The target was the CENP-V/GFA domain-containing protein from Bacteria.

Target sequence: MTLKGSCACGEVSYQITDPLKLVGNCHCSICRKTHGAAYVTWGIIAPGQFRWVTGEDAVVHRESSPGRTRCFCGKCGSPLASAHEGKVGEIVVGTLDDHPGSGPGEHIFVASKAPWHEITDNLPQHPEWPPGFTP

Starting nanobody, numbered sequentially like the target: EVQLVESGGGLVQPGGSLRLSCAASGFTISSYSMSWVRQAPGKGLEWVSYIFYIGGTKNYADSVKGRFTISRDNSKNTLYLQMNSLRAEDTASYYCARLFGWGLYADVWGQGTLVTVSS

This is the structural model for those sequences.
């Protein structure tokens, strides 16, 4: 299955093959500031799932931490994805045009949660990163 | 070409120490979360330790806590595992791995280095 996403103005579109591996809410300060939001809902993907479909030339890449870039539409400012040395590993779920199949399963970086926001769901909360992979 | 090459394995007596190295090429080690994974003879893979790229948070399997220390030297593009108070059950091939997707996937593996703990 293929999931499709786009920016608010329609200039940039992307696709993801196969389902998302995880959906989660990141409360870190960089996510809050770059999105103007209490947190960002990310869809996590494996290497090779992602490609830009239209408007790649309009995508702006900004380094947000060492080796980590945020990808947004240069025309409308929609944040779309996060990449690691050019490889997209996460997409902004709010930019999907298709249903991702599931909502968020967890919160991460809750140690940096906005003090004015209250998490009211029962989802697992991690102070920083989740536990990581199990072989 | 992206590569991880482990070294520093060998034969050591119980109670001894070894330091494993994992030299990375083709990418910047500080930009990725990294992991050590081991496989004892005839057994499956067992996670040993992580180091996360932001903040440098370190996690360890219960079986190695207090005895093993993960670290990295960004100027040498190298990941380390300091192993102290070694036991016979630590005998395994040790692999380093580069992590991706919030640490959910290992997308690059080394070929491994053998550690044998024996009298």

All structures and binding effects described here were computed from structure-based predictions; none was measured.

### Design 1: S31G, F100W, L104V

Following S31G, F100W and L104V, the target was predicted to be bound about as well as by the baseline, here the starting nanobody. Position 31, in CDR1, kept its backbone hydrogen bond to the target's His84 and added one to Arg68. In CDR3, Phe100 had packed on the target's Pro47, Lys87, Val88 and Gly89; Trp100 kept Pro47 and Lys87 and reached His84. Val104 still packed on Leu22 and Ile44, as Leu104 had. One nonpolar side chain replaced another at both CDR3 positions, which may be why little changed. The baseline stayed as it was.

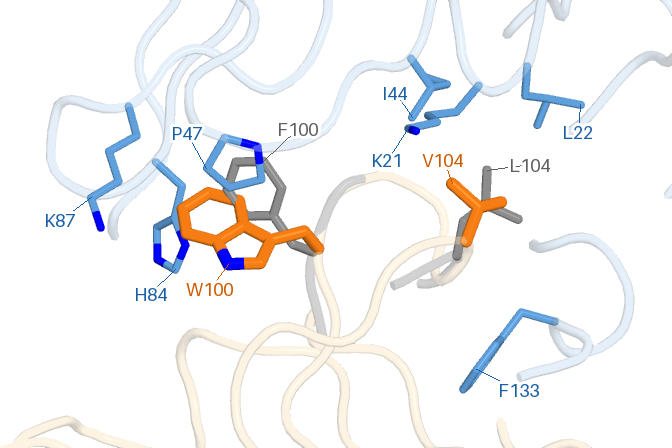
F100W and L104V, with the old side chains in gray, the new ones in orange and target residues including Leu22, Ile44, Pro47 and Lys87 in blue. In every panel, a dashed line is a polar contact in that particular model; the text follows the consensus of the predictions, so the two can differ.

### Design 2: Y32S, F52G, F100D

The combination of Y32S, F52G and F100D was predicted to be highly unfavorable for binding, far worse than the baseline. In the baseline, Tyr32 (CDR1) packed on the target's His84 and Glu85 and hydrogen-bonded to Glu85, Phe52 (CDR2) packed on Trp129, and Phe100 covered Pro47, Lys87, Val88 and Gly89. The model gave no reliable placement for the new binder, so its contacts could not be read. Removing three aromatic side chains at once probably cost much of the nonpolar contact. None of the swaps was kept.

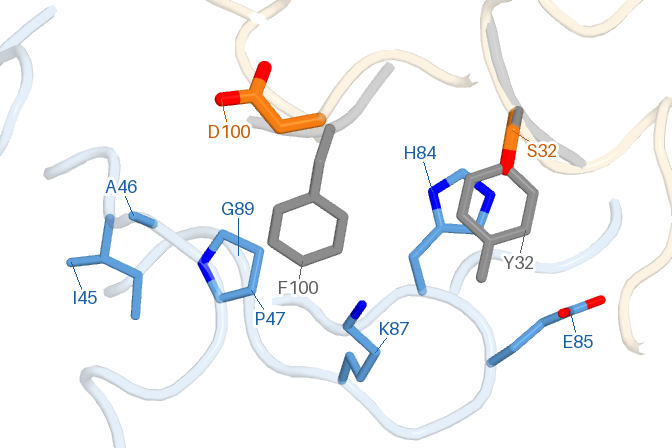
F100D and Y32S laid onto the earlier design's pose, near the target's Pro47, His84, Glu85 and Lys87.

### Design 3: S31D, I54S, F100M

As for S31D, I54S and F100M, the binder ended up with far worse predicted binding than the baseline. Ser31 had made a backbone hydrogen bond to the target's His84, Ile54 (CDR2) had packed on Trp129, and Phe100 had held its place against Pro47 and Lys87. Again the predicted pose was too uncertain to show what replaced these contacts. Serine offers less nonpolar surface than isoleucine, and methionine has no aromatic ring, so both swaps may have weakened the packing. The baseline was unchanged.

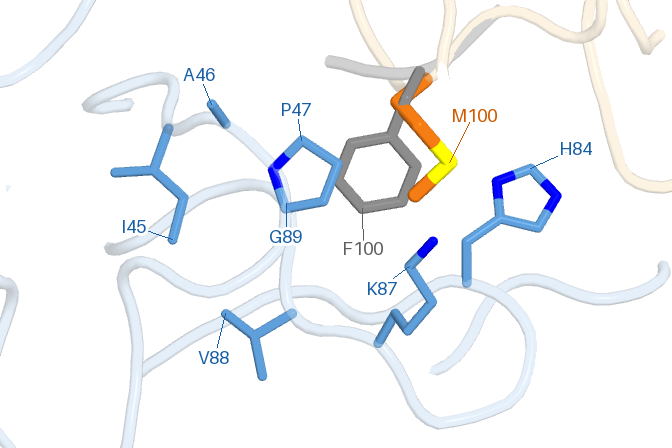
F100M laid onto the earlier design's pose, beside the target's Pro47, His84, Lys87 and Gly89.

### Design 4: Y50V, L104M, A106M

Following Y50V, L104M and A106M, the target was predicted to be bound worse than by the baseline. Tyr50, in CDR2, had hydrogen-bonded to the backbone of the target's Pro131 and Phe133 and packed on the same stretch; Val50 only grazed Gly132. In CDR3, Met104 kept Leu22 but lost Ile44, while Met106 stayed on Phe133 as Ala106 had. A backbone hydrogen bond pairing Gly103 with Phe133 also disappeared. The contacts do not show which loss mattered most. The swaps were dropped.

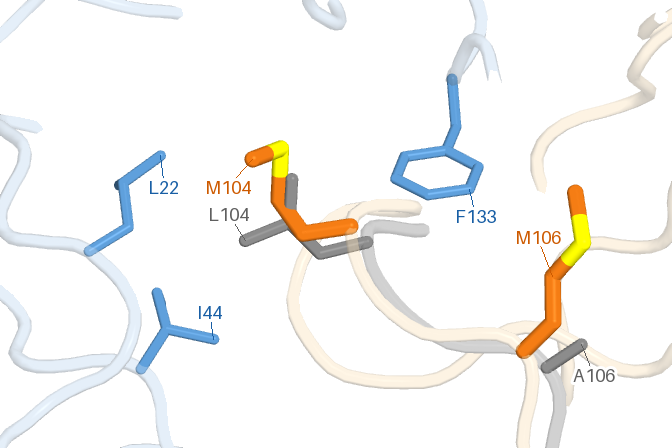
L104M and A106M, shown with the target's Leu22, Ile44 and Phe133.

### Design 5: S33H, Y50Q, F100W

Together, S33H, Y50Q and F100W were predicted to be favorable for binding, better than the baseline. Ser33, in CDR1, had no steady target contact, whereas His33 packed on the target's Trp129. Gln50 gave up Tyr50's hydrogen bonds and barely met Gly132 and Phe133. Trp100 packed on Pro47, His84, Lys87 and Gly89. The new aromatic contact between His33 and Trp129 may have helped offset the losses around position 50, though the three swaps were not separated. All three were carried forward into a new baseline.

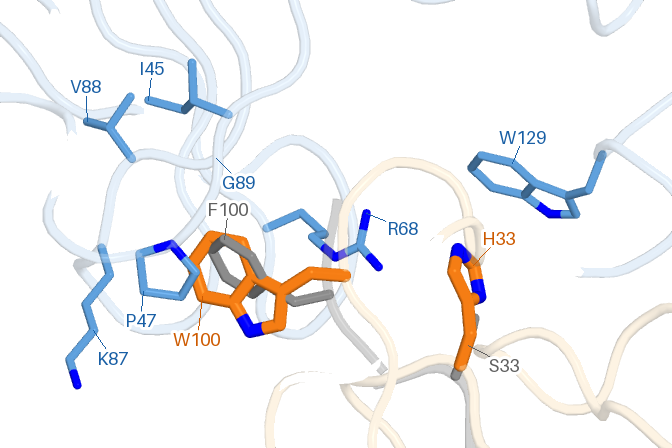
F100W and S33H, with the target's Pro47, Lys87, Gly89 and Trp129 among the residues drawn.

### Design 6: Y32N, H33Y, G101N, A106V

As for Y32N, H33Y, G101N and A106V, the binder ended up with far worse predicted binding than the baseline. Asn32 lost Tyr32's packing and hydrogen bond at the target's Glu85, and only brushed His84. Yet Tyr33 stayed on Trp129 and added a hydrogen bond to the backbone of Pro130, Asn101 (CDR3) gained packing on Ile44 and Gly89 and a hydrogen bond to the backbone of Ile45, and Val106 still packed on Phe133. Losing the aromatic ring at position 32 may have outweighed these gains. The baseline stood.

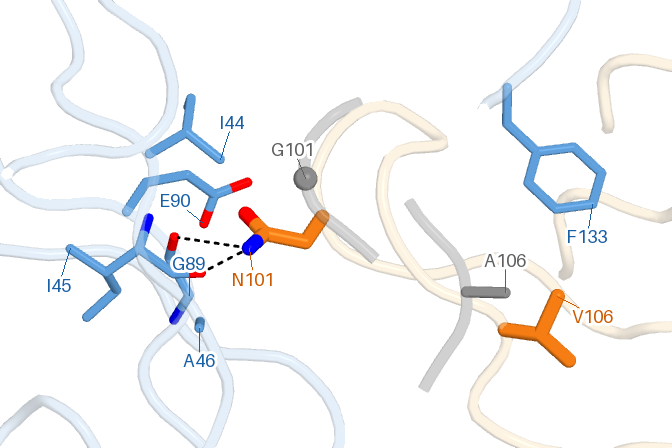
G101N and A106V, drawn with the target's Ile44, Ile45, Gly89 and Phe133.

### Design 7: T28I, S30E, F52S, G101A

Following T28I, S30E, F52S and G101A, the target was predicted to be bound better than by the baseline. In CDR1, Ile28 replaced Thr28's side-chain hydrogen bond to the target's Glu85 with one from its backbone, and Glu30 packed on Pro66, where Ser30 had made no steady contact. Ser52 still packed on Trp129 despite its smaller size. Ala101 packed on Gly89, where Gly101 had barely touched Ile44. Alanine's small nonpolar side chain plausibly suited that spot, but no swap was tested alone. All four joined the baseline.

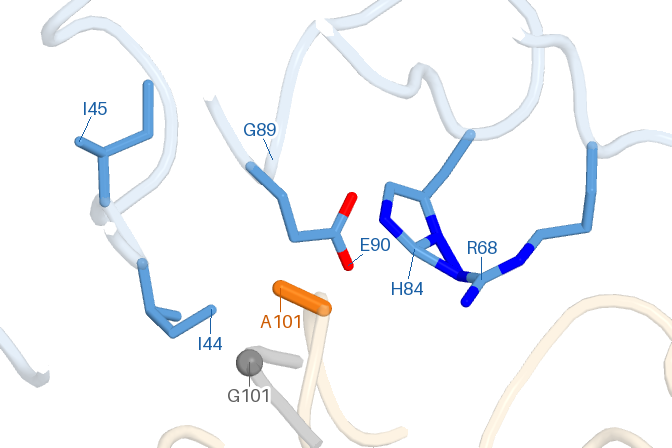
G101A, near the target's Ile44, His84, Gly89 and Glu90.

### Design 8: S31Q, I54T, N59Y

The set S31Q, I54T and N59Y was predicted to be strongly unfavorable for binding, far worse than the baseline. Ser31 had hydrogen-bonded to the target's Pro66 and Arg68 and packed on Gly67 and Arg68; Gln31 barely touched Pro66 and Gly67. Thr54 lost Ile54's packing on Ser65. In CDR2, Tyr59 kept Asn59's hydrogen bond to the backbone of Trp129 and packed on Pro130 and Pro131. Glutamine's greater bulk may have fitted poorly at position 31. Nothing was carried forward.

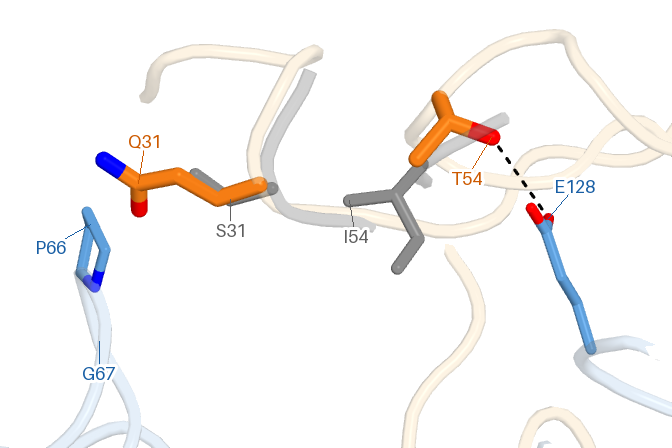
S31Q and I54T, with the old binder laid onto the new pose and the target's Pro66, Gly67 and Glu128 drawn.

### Design 9: E30R, H33P, A101G

As for E30R, H33P and A101G, the binder ended up with far worse predicted binding than the baseline. Arg30 only grazed the target's Pro66, on which Glu30 had packed. Pro33 lost His33's contact with Trp129, and Gly101 lost Ala101's packing on Gly89. Proline is not aromatic, so it was probably a poor substitute for histidine beside the tryptophan. The baseline kept Glu30, His33 and Ala101.

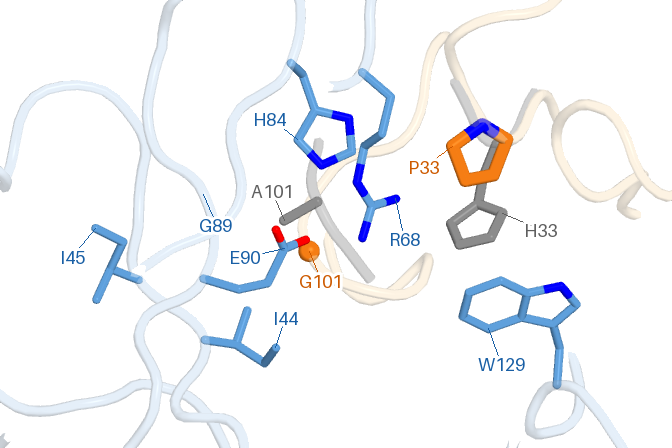
A101G and H33P, shown with the target's Ile44, Gly89 and Trp129 among others.

### Design 10: I29F, S31A, Y105L

Following I29F, S31A and Y105L, the target was predicted to be bound better than by the baseline. Position 29, in CDR1, made no steady target contact before or after. Ala31 gave up Ser31's hydrogen bonds to the target's Pro66 and Arg68 but still packed on Gly67, and neighboring Ile28 now packed there too. In CDR3, Leu105 packed on Ala46, as Tyr105 had. The contacts alone do not explain the gain. All three swaps entered the baseline.

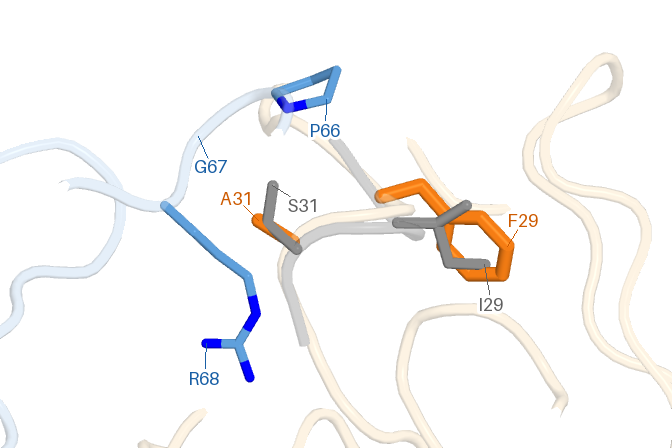
S31A and I29F, near the target's Pro66, Gly67 and Arg68.

### Design 11: A31G, H33D, L104V

The trio A31G, H33D and L104V was predicted to be unfavorable for binding, worse than the baseline. Gly31 exchanged packing on the target's Gly67 for a backbone hydrogen bond to Arg68. Asp33 barely touched Arg68 and Trp129, where His33 had packed on the tryptophan. Val104 kept Lys21, Leu22 and Ile44 but lost Gly132. A charged, non-aromatic aspartate was probably a weaker partner for Trp129. The swaps were set aside.

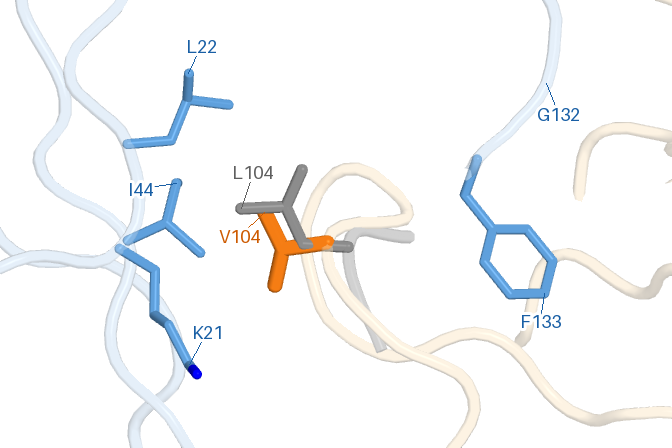
L104V, with the target's Lys21, Leu22, Ile44 and Gly132 among the residues drawn.

### Design 12: T57G, W100M, L105W

As for T57G, W100M and L105W, the binder ended up with far worse predicted binding than the baseline. In CDR2, Thr57 had packed on the target's Glu128 and Trp129 and hydrogen-bonded to Glu128; Gly57 kept only a backbone hydrogen bond to Glu128. Trp100 had hydrogen-bonded to the backbone of Ile45 and packed from Ala46 to Gly89, whereas Met100 had no steady contact. Trp105 packed on Lys21, Ala46 and Pro47. Methionine lacks tryptophan's aromatic surface and hydrogen-bonding group, a likely contributor. The baseline remained.

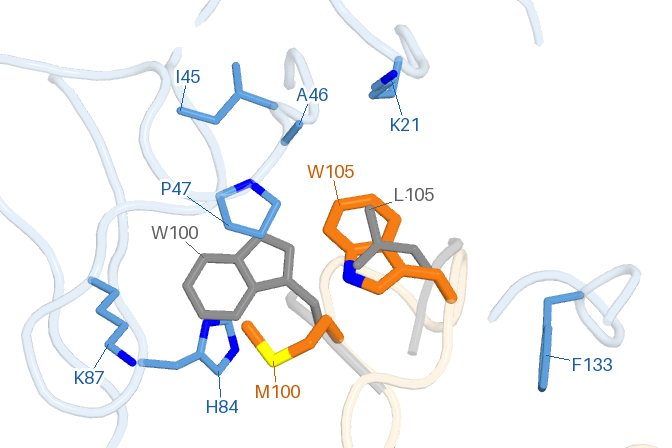
W100M and L105W, beside the target's Lys21, Ala46, Pro47 and Lys87.

### Design 13: I28Y, H33M, A106V

Following I28Y, H33M and A106V, the target was predicted to be bound far worse than by the baseline. Tyr28 kept the backbone hydrogen bond and packing at the target's Glu85 but left Pro66 and Gly67, which Ile28 had covered. Met33 still packed on Trp129, and Val106 on Phe133. Elsewhere, Leu104 lost Gly132. These modest changes do not account for so large a predicted drop. No swap was retained.

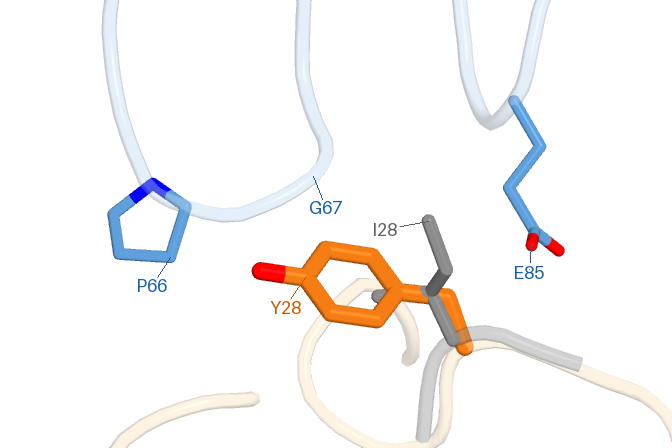
I28Y, with the target's Pro66, Gly67 and Glu85.

### Design 14: Q50Y, A101G, L104V

The set Q50Y, A101G and L104V was predicted to be unfavorable for binding, worse than the baseline. Tyr50 lost Gln50's hydrogen bond to the backbone of the target's Pro130, though it packed on Trp129 and Gly132. Gly101 barely touched Gly89's neighborhood, where Ala101 had packed on Gly89 and Glu90, and Val104 merely brushed Leu22 and Ile44. Smaller side chains at 101 and 104 may have left less nonpolar contact. The baseline was kept.

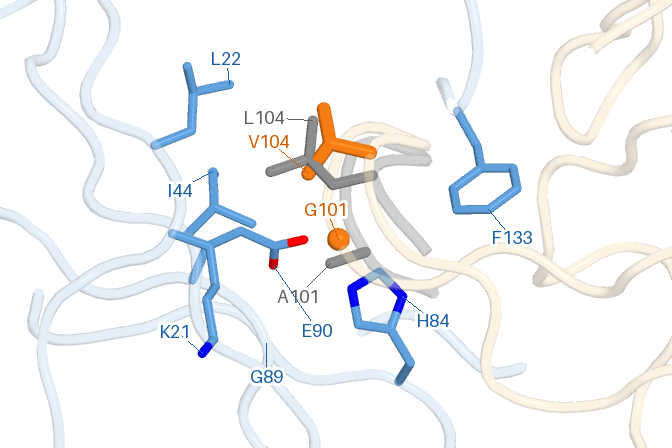
L104V and A101G, near the target's Leu22, Ile44, Gly89 and Glu90.

### Design 15: Y53S, N59I, A101L, A106T

As for Y53S, N59I, A101L and A106T, the binder ended up with far worse predicted binding than the baseline. In CDR2, Ser53 exchanged Tyr53's packing on the target's Arg68 for a hydrogen bond to Trp129, while Ile59 kept Pro131 but lost Asn59's hydrogen bond to the backbone of Trp129. Leu101 added His84 to its contacts with Gly89 and Glu90; Thr106 lost Phe133. Isoleucine's side chain cannot hydrogen-bond, which may have contributed. These swaps were not adopted.

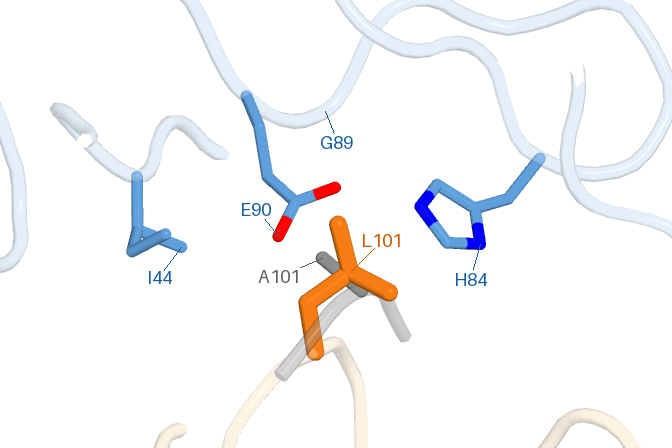
A101L, with the target's Ile44, His84, Gly89 and Glu90.

### The final design

The overall best was Design 10, predicted to bind far better than the starting nanobody. It combined T28I, I29F, S30E, S31A, S33H, Y50Q, F52S, F100W, G101A and Y105L.

Final sequence: EVQLVESGGGLVQPGGSLRLSCAASGFIFEAYHMSWVRQAPGKGLEWVSQISYIGGTKNYADSVKGRFTISRDNSKNTLYLQMNSLRAEDTASYYCARLWAWGLLADVWGQGTLVTVSS

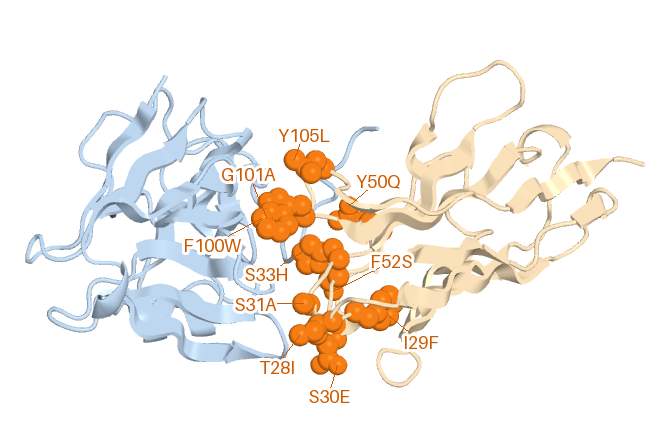
The whole final complex, with the target in pale blue, the binder in pale orange and the side chains that differ from the start as orange spheres.

### What this target wants from a binder

The predictions favor a CDR3 built on nonpolar contact. Position 100 favors a large aromatic, ideally tryptophan, against the target's Pro47 and Lys87; aspartate and methionine appeared only in far weaker designs. Leucine is the safest choice at 104, since valine was neutral in one set but accompanied losses in two others. Alanine suits 101 and 106, where the larger side chains tried never accompanied a gain. Trp102, never varied, packs widely, including on Leu22, Ile44 and Trp129.

In CDR1, the predictions favor Tyr32 at Glu85, a small residue at 31 and histidine at 33 facing Trp129. Contact with Trp129 is not sufficient, however: tyrosine and methionine at 33 kept it in much weaker designs. Ile28 and Glu30 are favored near Pro66.

In CDR2, Asn59 and Thr57 are worth keeping for their hydrogen bonds to Trp129's backbone and Glu128, and Gln50 is preferred over tyrosine or valine. The predictions advise against removing aromatic residues at 32 or 100, or placing proline or aspartate at 33. Because swaps were always tested in groups, each of these preferences remains provisional.